The target was an ester cyclase from Flavobacteriaceae.

Target sequence: MSQNNSITRELYDAFQKNELHRWDAIISKDVKTTSPASYGVIEGIELLKAWGAEFLNSLEPQVDLVDEFDGGERAFISVCLYWKHTKPFFGIPPTGREGTSIETFILTVKDGKITEFKVADQTLDLAIYLWQKGMPAEHNARPEPIVAGIVRR

Starting minibinder, the first template: SPAARKALAREFRKIAEAVGDPELAEVGIEMLKRNPDLSDGTLLPIAQKIKHDLKDGLITPEEAKEQLRAQ

Computed backbone of the complex, before any changes:
Amino acid sequence: MSQNNSITRELYDAFQKNELHRWDAIISKDVKTTSPASYGVIEGIELLKAWGAEFLNSLEPQVDLVDEFDGGERAFISVCLYWKHTKPFFGIPPTGREGTSIETFILTVKDGKITEFKVADQTLDLAIYLWQKGMPAEHNARPEPIVAGIVRR
Amino acid sequence: SPAARKALAREFRKIAEAVGDPELAEVGIEMLKRNPDLSDGTLLPIAQKIKHDLKDGLITPEEAKEQLRAQ
Repeated sequence: MSQNNSITRELYDAFQKNELHRWDAIISKDVKTTSPASYGVIEGIELLKAWGAEFLNSLEPQVDLVDEFDGGERAFISVCLYWKHTKPFFGIPPTGREGTSIETFILTVKDGKITEFKVADQTLDLAIYLWQKGMPAEHNARPEPIVAGIVRR
Repeated sequence: SPAARKALAREFRKIAEAVGDPELAEVGIEMLKRNPDLSDGTLLPIAQKIKHDLKDGLITPEEAKEQLRAQ
């Protein structure tokens, strides 16, 4: 065993079991998070937990570990995310639609705690679904395409 | 939740300082007080969208305050 498995496995297990209070031991209070399902950067662990709770409540996710790597200050965990939209999700009425995504969480770790949490979605199924349903996930299409070689946010 | 609301109040103060408009923080905090029964799922996208739109220049501080007052 190593601390590498401890942080990534704890992150995954706490989310899977809807025990987000466990994130207090492994995530910095001031964590910065980006996700296809959010407007820009989510600041701080309490807002991250609130986003996670809405996800858990409304999309009933099931996650299977696909891969992981922990290189100390950088870590990655990839999951196969199964979801079903059964309850209002940030105000979007449920449709019962099911989907799957392969998502990778890119983590920065300092002093045993995650300080940055970035989501990369390989399949985009959930992100496109949410965008089409009026979730302001238009940041998936952001930044604007480079036309003159400058990207603006 | 009380923790999420405290964090949102902090975010309103940060963005108000960043844009140089202290009234923006007051308006955001009053929105939270005026709506004690709104869930985190309702509050979070409202607050995050306003923060995002301000940072990207899509709305002015005055427009942000108008949106917050309408909540």

All structures and binding effects described here were computed rather than measured, and may be mistaken.

The first mutant combined L8I and R10Y in the binder's first helix, where L8 rested against target L47 and R10 grazed target D30. With these mutations, the binder was predicted to hold the target less firmly. No reliable pose emerged. Isoleucine, which branches near the backbone, may have fitted against target L47 less well than leucine, though the tyrosine could also have been responsible.

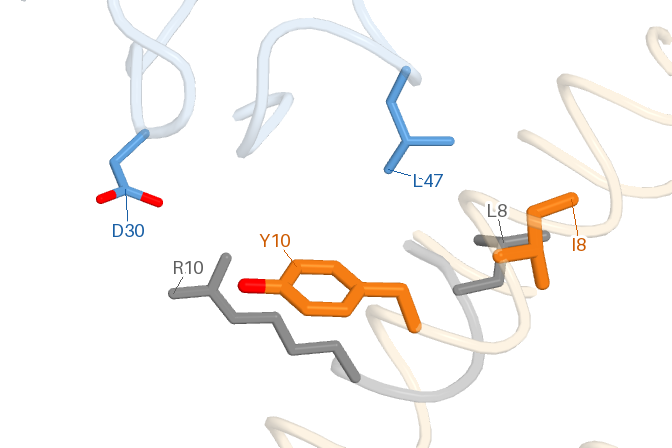
L8I and R10Y near target D30 and L47, with old side chains gray, new ones orange and target residues blue. Each close-up shows one of several predicted models, with close polar atoms joined by dashes; the text goes by what most predictions agree on, which may be fewer bonds.

A7I enlarged another helix 1 neighbor of target L47, while K51E replaced a helix 3 lysine hydrogen-bonded to the backbone of target V41. The binder bearing both was predicted to underperform the template by a wide margin, and its placement was uncertain. Isoleucine may have crowded a close contact, and glutamate may have been repelled by nearby target E43.

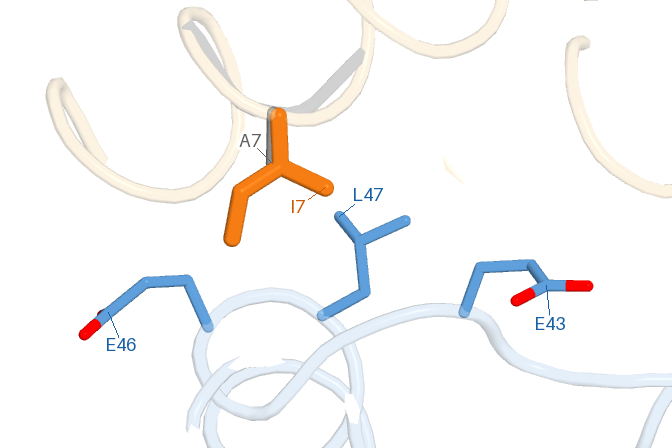
A7I overlaid on the template's pose, beside target E43, E46 and L47.

E11H altered a helix 1 residue lying against target E43, and D56R a helix 3 residue with no lasting target contact. Relative to the template, the pair seemed to leave predicted complex formation about the same. Binder R56 formed a salt bridge with target E138, but H11 found no steady partner, and binder D40 and K51 let go of target A50 and V41, respectively. Gains and losses may have cancelled, and the template was retained.

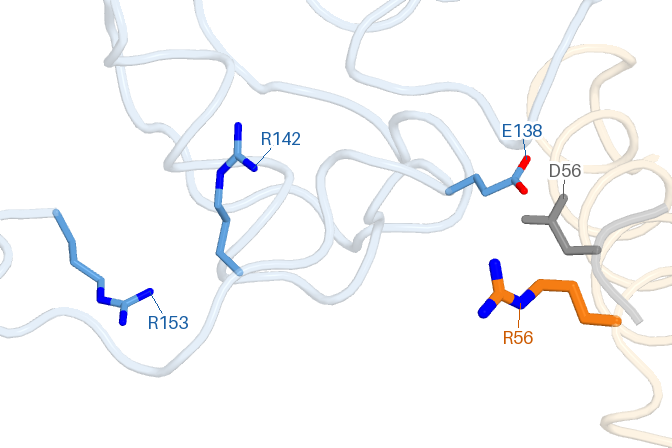
D56R with target E138, R142 and R153.

A4E, at a helix 1 site brushing target L47 and A50, was paired with D56L at the unengaged helix 3 position. The computed effect on binding was strongly unfavorable. There was no dependable structure to explain it, although placing a carboxylate beside nonpolar side chains could have been costly.

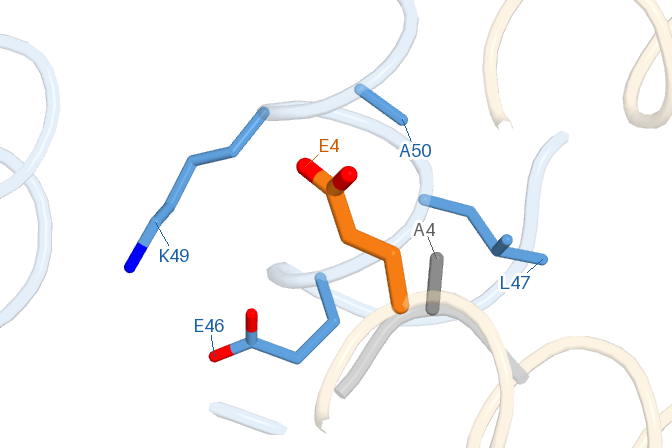
A4E with target E46, L47, K49 and A50.

L44Q and Q48L exchanged two residues of helix 3. Binder L44 had nestled among target L47, A50, W51 and F90, while Q48 had hydrogen-bonded to the backbone of target Y39 and V41. The mutant complex was predicted to be far less tight than the template's, and its geometry was unresolved. The swap preserved composition, but probably put a polar amide on a hydrophobic patch while leaving backbone groups without a partner.

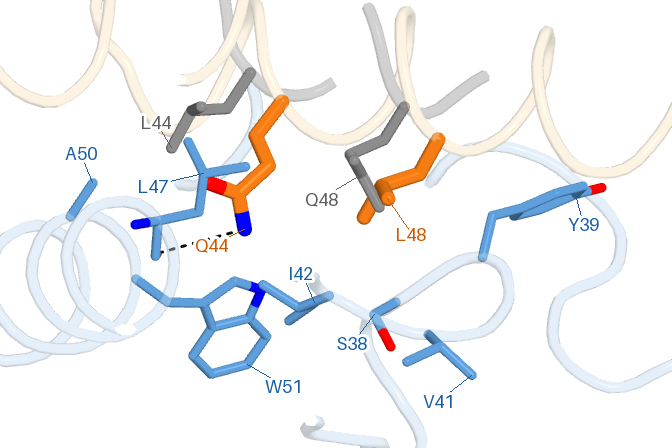
L44Q and Q48L with target Y39, V41, I42, L47, A50 and W51.

In helix 1, R10Q and E11P replaced residues that skimmed target D30 and leaned on target E43, respectively. The mutant's modelled affinity was much lower than the template's. No trustworthy pose was found, but proline lacks the amide hydrogen needed within a helix and may have distorted this one.

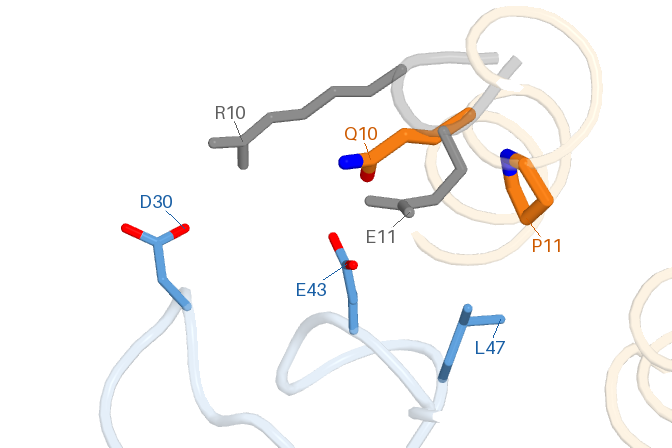
R10Q and E11P with target D30, E43 and L47.

K14H changed a helix 1 residue without a steady target partner, and Q48V changed the glutamine bonded to target Y39 and V41. With both, the binder was expected to hold the target far less firmly, and it could not be placed with confidence. Valine's inability to form side-chain hydrogen bonds was a plausible cause, though its effect was not isolated.

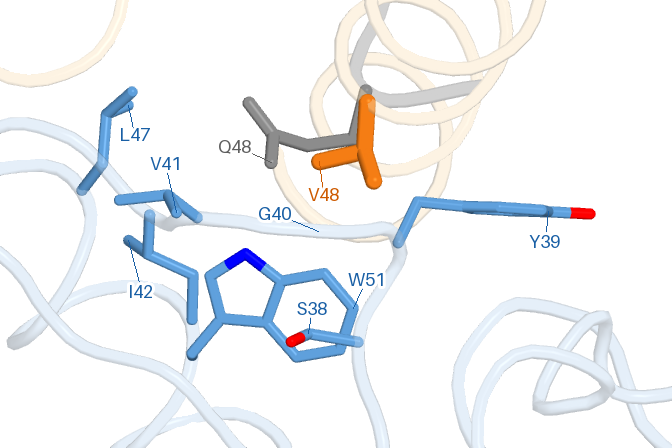
Q48V overlaid on the template's pose, near target Y39, G40, V41 and I42.

G41K added a side chain where helix 3 just reached target E54 and F90, and D56Q accompanied it at a site free of stable contacts. This binder fell far short of the template in predicted binding and had no well-defined pose. Although lysine could in principle pair with target E54, the helix may have approached too closely to accommodate it.

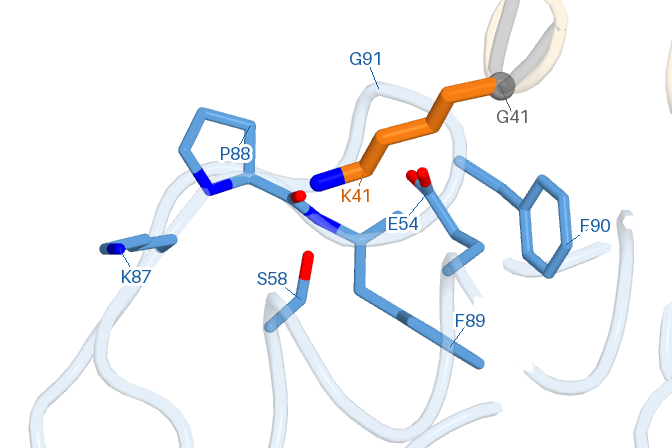
G41K overlaid on the template's pose, near target E54, F90 and G91.

E11W and L44H placed aromatic rings at the binder's contact with target E43 and at its contact with the patch around target W51. Relative to the template, they were predicted to disfavor complex formation. The new contacts were uncertain, but the more polar, rigid histidine may have been a poor substitute for leucine on that patch.

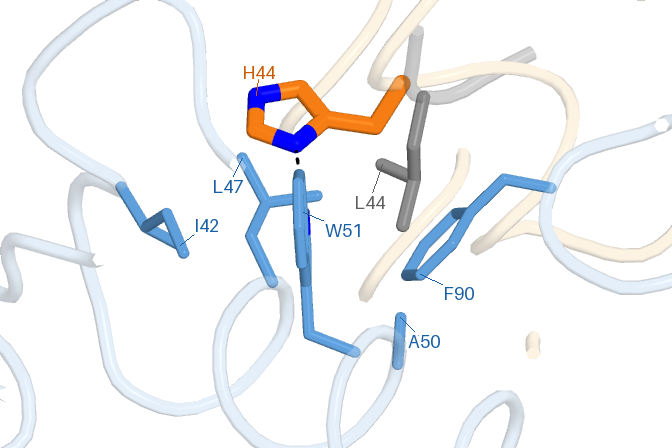
L44H with target I42, L47, A50, W51 and F90.

A4F and G41Y enlarged two small binder residues, the first lightly touching target L47 and A50, the second target E54 and F90. The predicted effect was highly unfavorable, and no convincing pose resulted. As in the earlier mutants at these sites, the added bulk may have held the helices away from the surface.

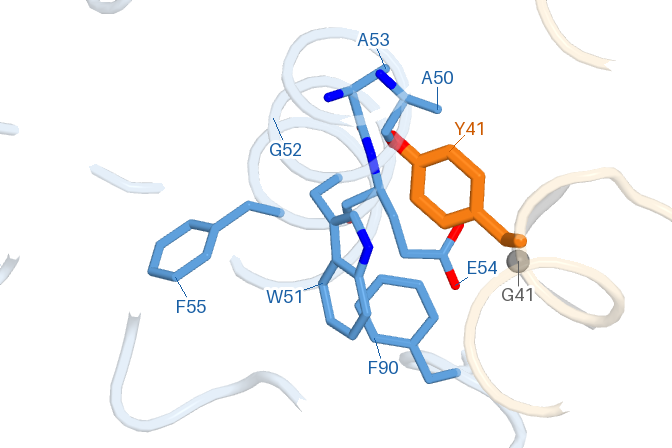
G41Y overlaid on the template's pose, near target W51, E54 and F90.

H52Y replaced a helix 3 histidine resting on target Y39, and A70G a helix 4 alanine with no persistent target contact. The resulting complex was predicted to be much tighter than the template's. Binder Y52 kept the contact with target Y39, reached G40 and hydrogen-bonded to the backbone of V41, while binder G70 stayed unengaged. Elsewhere, binder S39 and T42 gained hydrogen bonds to target E54 and the G91 backbone, respectively, and binder L44 met target I42. Binder E11, D40 and K51 lost their earlier holds. The longer, hydroxyl-tipped ring was the likelier source of the gain, but the mutations were not tested apart, and both entered the new template.

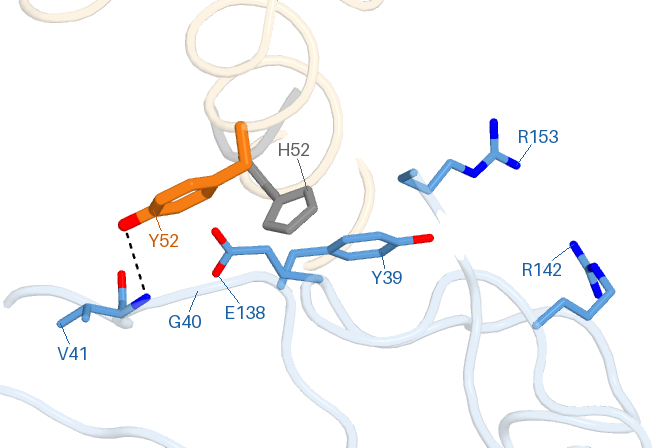
H52Y with target Y39, G40, V41 and E138.

In this template, L44K and P45Q changed helix 3 neighbors, the first touching target I42, L47 and W51, the second target F90 and M135. The mutant's computed affinity was far lower, and its pose was unreliable. Burying a charge and an amide against these nonpolar residues would probably have sacrificed hydration for little return.

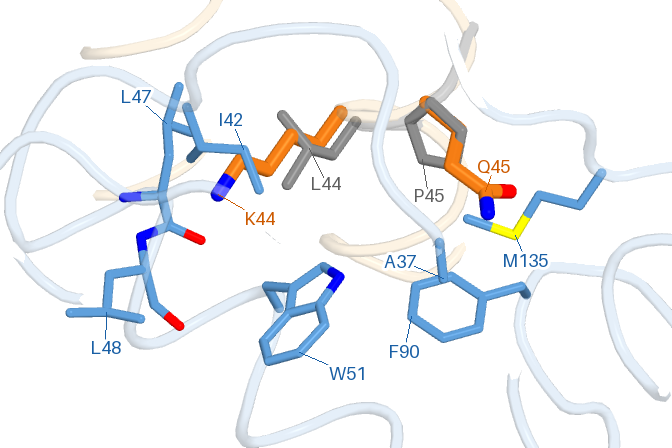
L44K and P45Q overlaid on the template's pose, near target I42, L47, W51, F90 and M135.

L8A and E11D shortened two helix 1 residues, of which L8 lay against target L47 and E11 now only brushed target E43 and L47. With them, the binder was predicted to grip the target much less firmly. No clear arrangement emerged, but alanine may have left target L47 poorly covered.

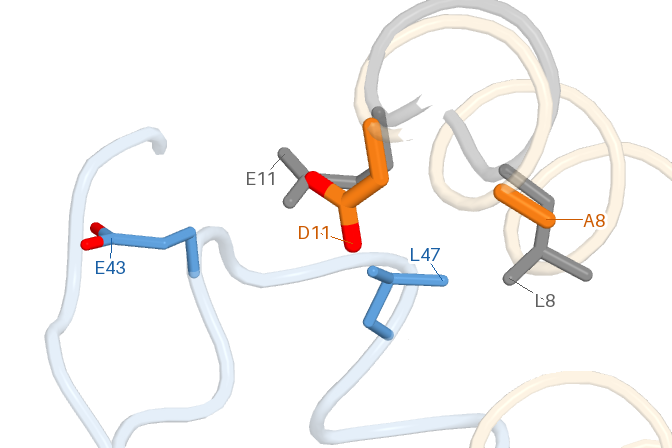
L8A and E11D overlaid on the template's pose, beside target E43 and L47.

Q48F and Y52E replaced the two binder residues that both lay against target Y39 and bonded to the target V41 backbone. The binder bearing them greatly underperformed the template in the predictions and lacked a credible pose. Phenylalanine could not supply the amide's hydrogen bonds, nor glutamate the ring's packing surface, and either loss may have mattered.

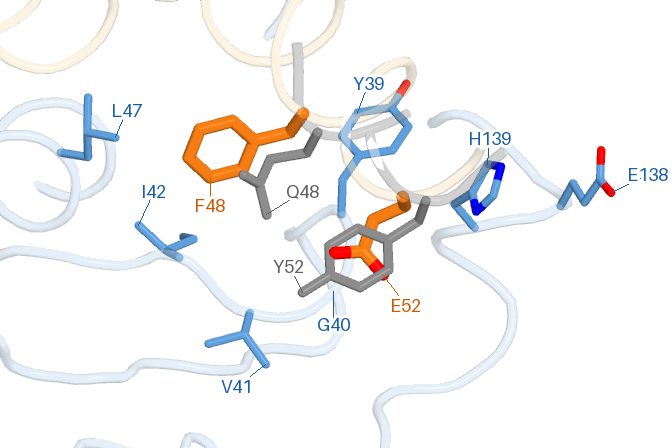
Q48F and Y52E with target Y39, G40, V41, I42 and E138.

L24I altered a helix 2 residue with no regular target contact, and P45M the proline against target F90 and M135. Relative to the template, the pair was predicted to favor complex formation. Binder I24 remained out of contact, whereas M45 kept both partners and extended to target S38, Y39 and W51. The flexible, nonpolar methionine probably filled space that proline could not reach. Both mutations were carried forward into the template.

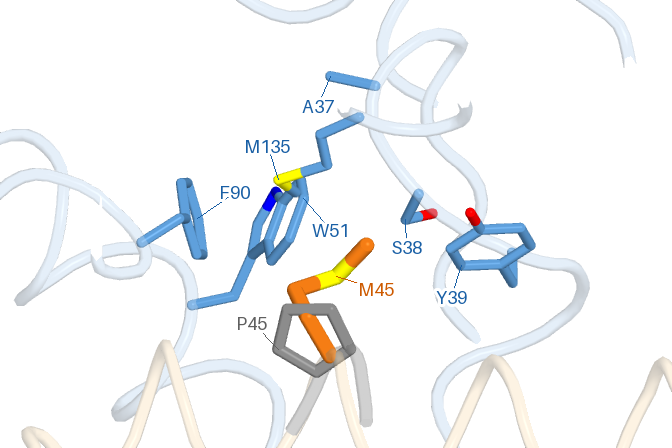
P45M with target S38, Y39, W51, F90 and M135.

D37N changed a binder loop residue lacking a steady partner, and K51R a lysine in marginal contact with target V41 and E43. The modelled effect on binding was unfavorable. Binder N37 stayed unengaged and R51 formed a salt bridge with target E43, but binder Q48 lost its bond to the target Y39 backbone, and binder E11 lost the packing it had acquired against target L47. The ion pair apparently did not repay those losses.

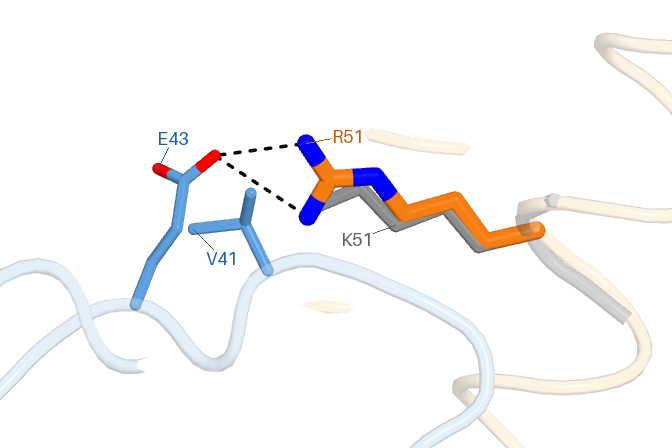
K51R with target V41 and E43.

A7V enlarged the alanine beside target L47, and Q48S shortened the glutamine that engaged target Y39, V41 and I42. This complex was predicted to be less tight than the template's. Binder V7 added a contact with target E46, but S48 merely touched target Y39, with no backbone bonds, and binder E11 again left target L47. Serine, although polar, was probably too short to span the gap.

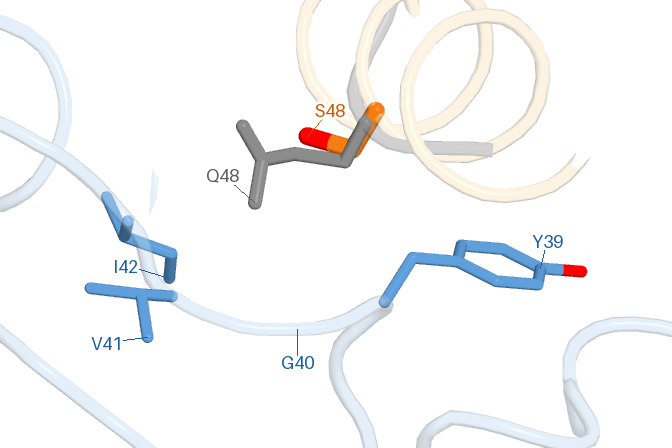
Q48S with target Y39, G40, V41 and I42.

L44W replaced the leucine among target I42, L47 and W51, and K49R a helix 3 lysine lying on target Y39. The mutant's predicted affinity was far below the template's. Binder R49 retained its partner, while W44 touched target S38, I42 and L47 but no longer W51. Binder M45 lost target S38, and binder Q48 lost target I42, suggesting that the large indole had displaced its neighbors.

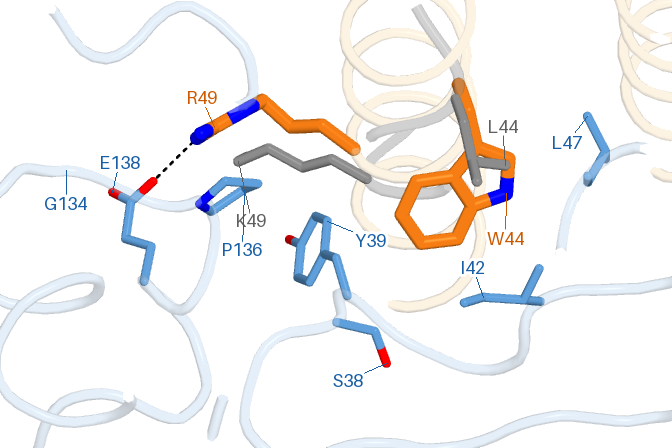
L44W and K49R with target S38, Y39, I42 and L47.

The best design carried L24I, P45M, H52Y and A70G. Its interface was modelled with confidence, and it was predicted to bind far better than the starting binder.

Final sequence: SPAARKALAREFRKIAEAVGDPEIAEVGIEMLKRNPDLSDGTLLMIAQKIKYDLKDGLITPEEAKEQLRGQ

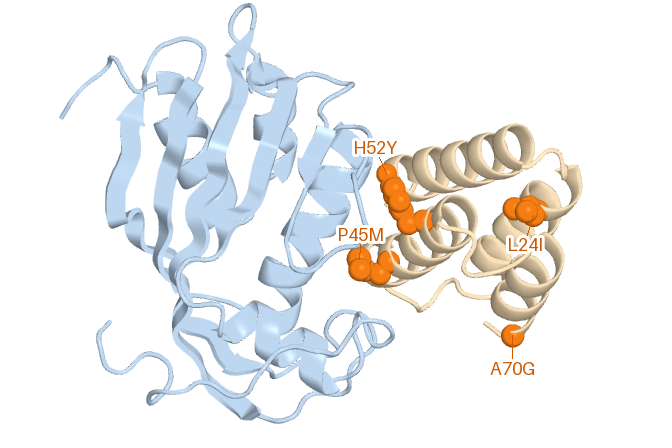
The final complex, with the target pale blue, the binder pale orange and side chains that differ from the start as orange spheres.

The predictions favored a binder whose third helix served two kinds of surface. The target's hydrophobic patch of I42, L47, W51, F90 and M135 was best matched by leucine at binder position 44 and methionine at 45. The target's backbone from Y39 to V41 suited hydrogen-bonding side chains with sufficient reach, namely glutamine at binder position 48 and tyrosine at 52. Around this core, binder A7, L8 and E11 covered target L47, and binder S39 and T42 supplied hydrogen bonds.

Because mutations came in pairs, individual preferences remained inferences. With that limit, the predictions argued against enlarging binder positions 4, 7 and 41, putting polar or bulky residues at 44, replacing L8 or Q48, and introducing proline within helix 1. New salt bridges to target E43 or E138 brought no predicted gain when packing and backbone hydrogen bonds were lost alongside them.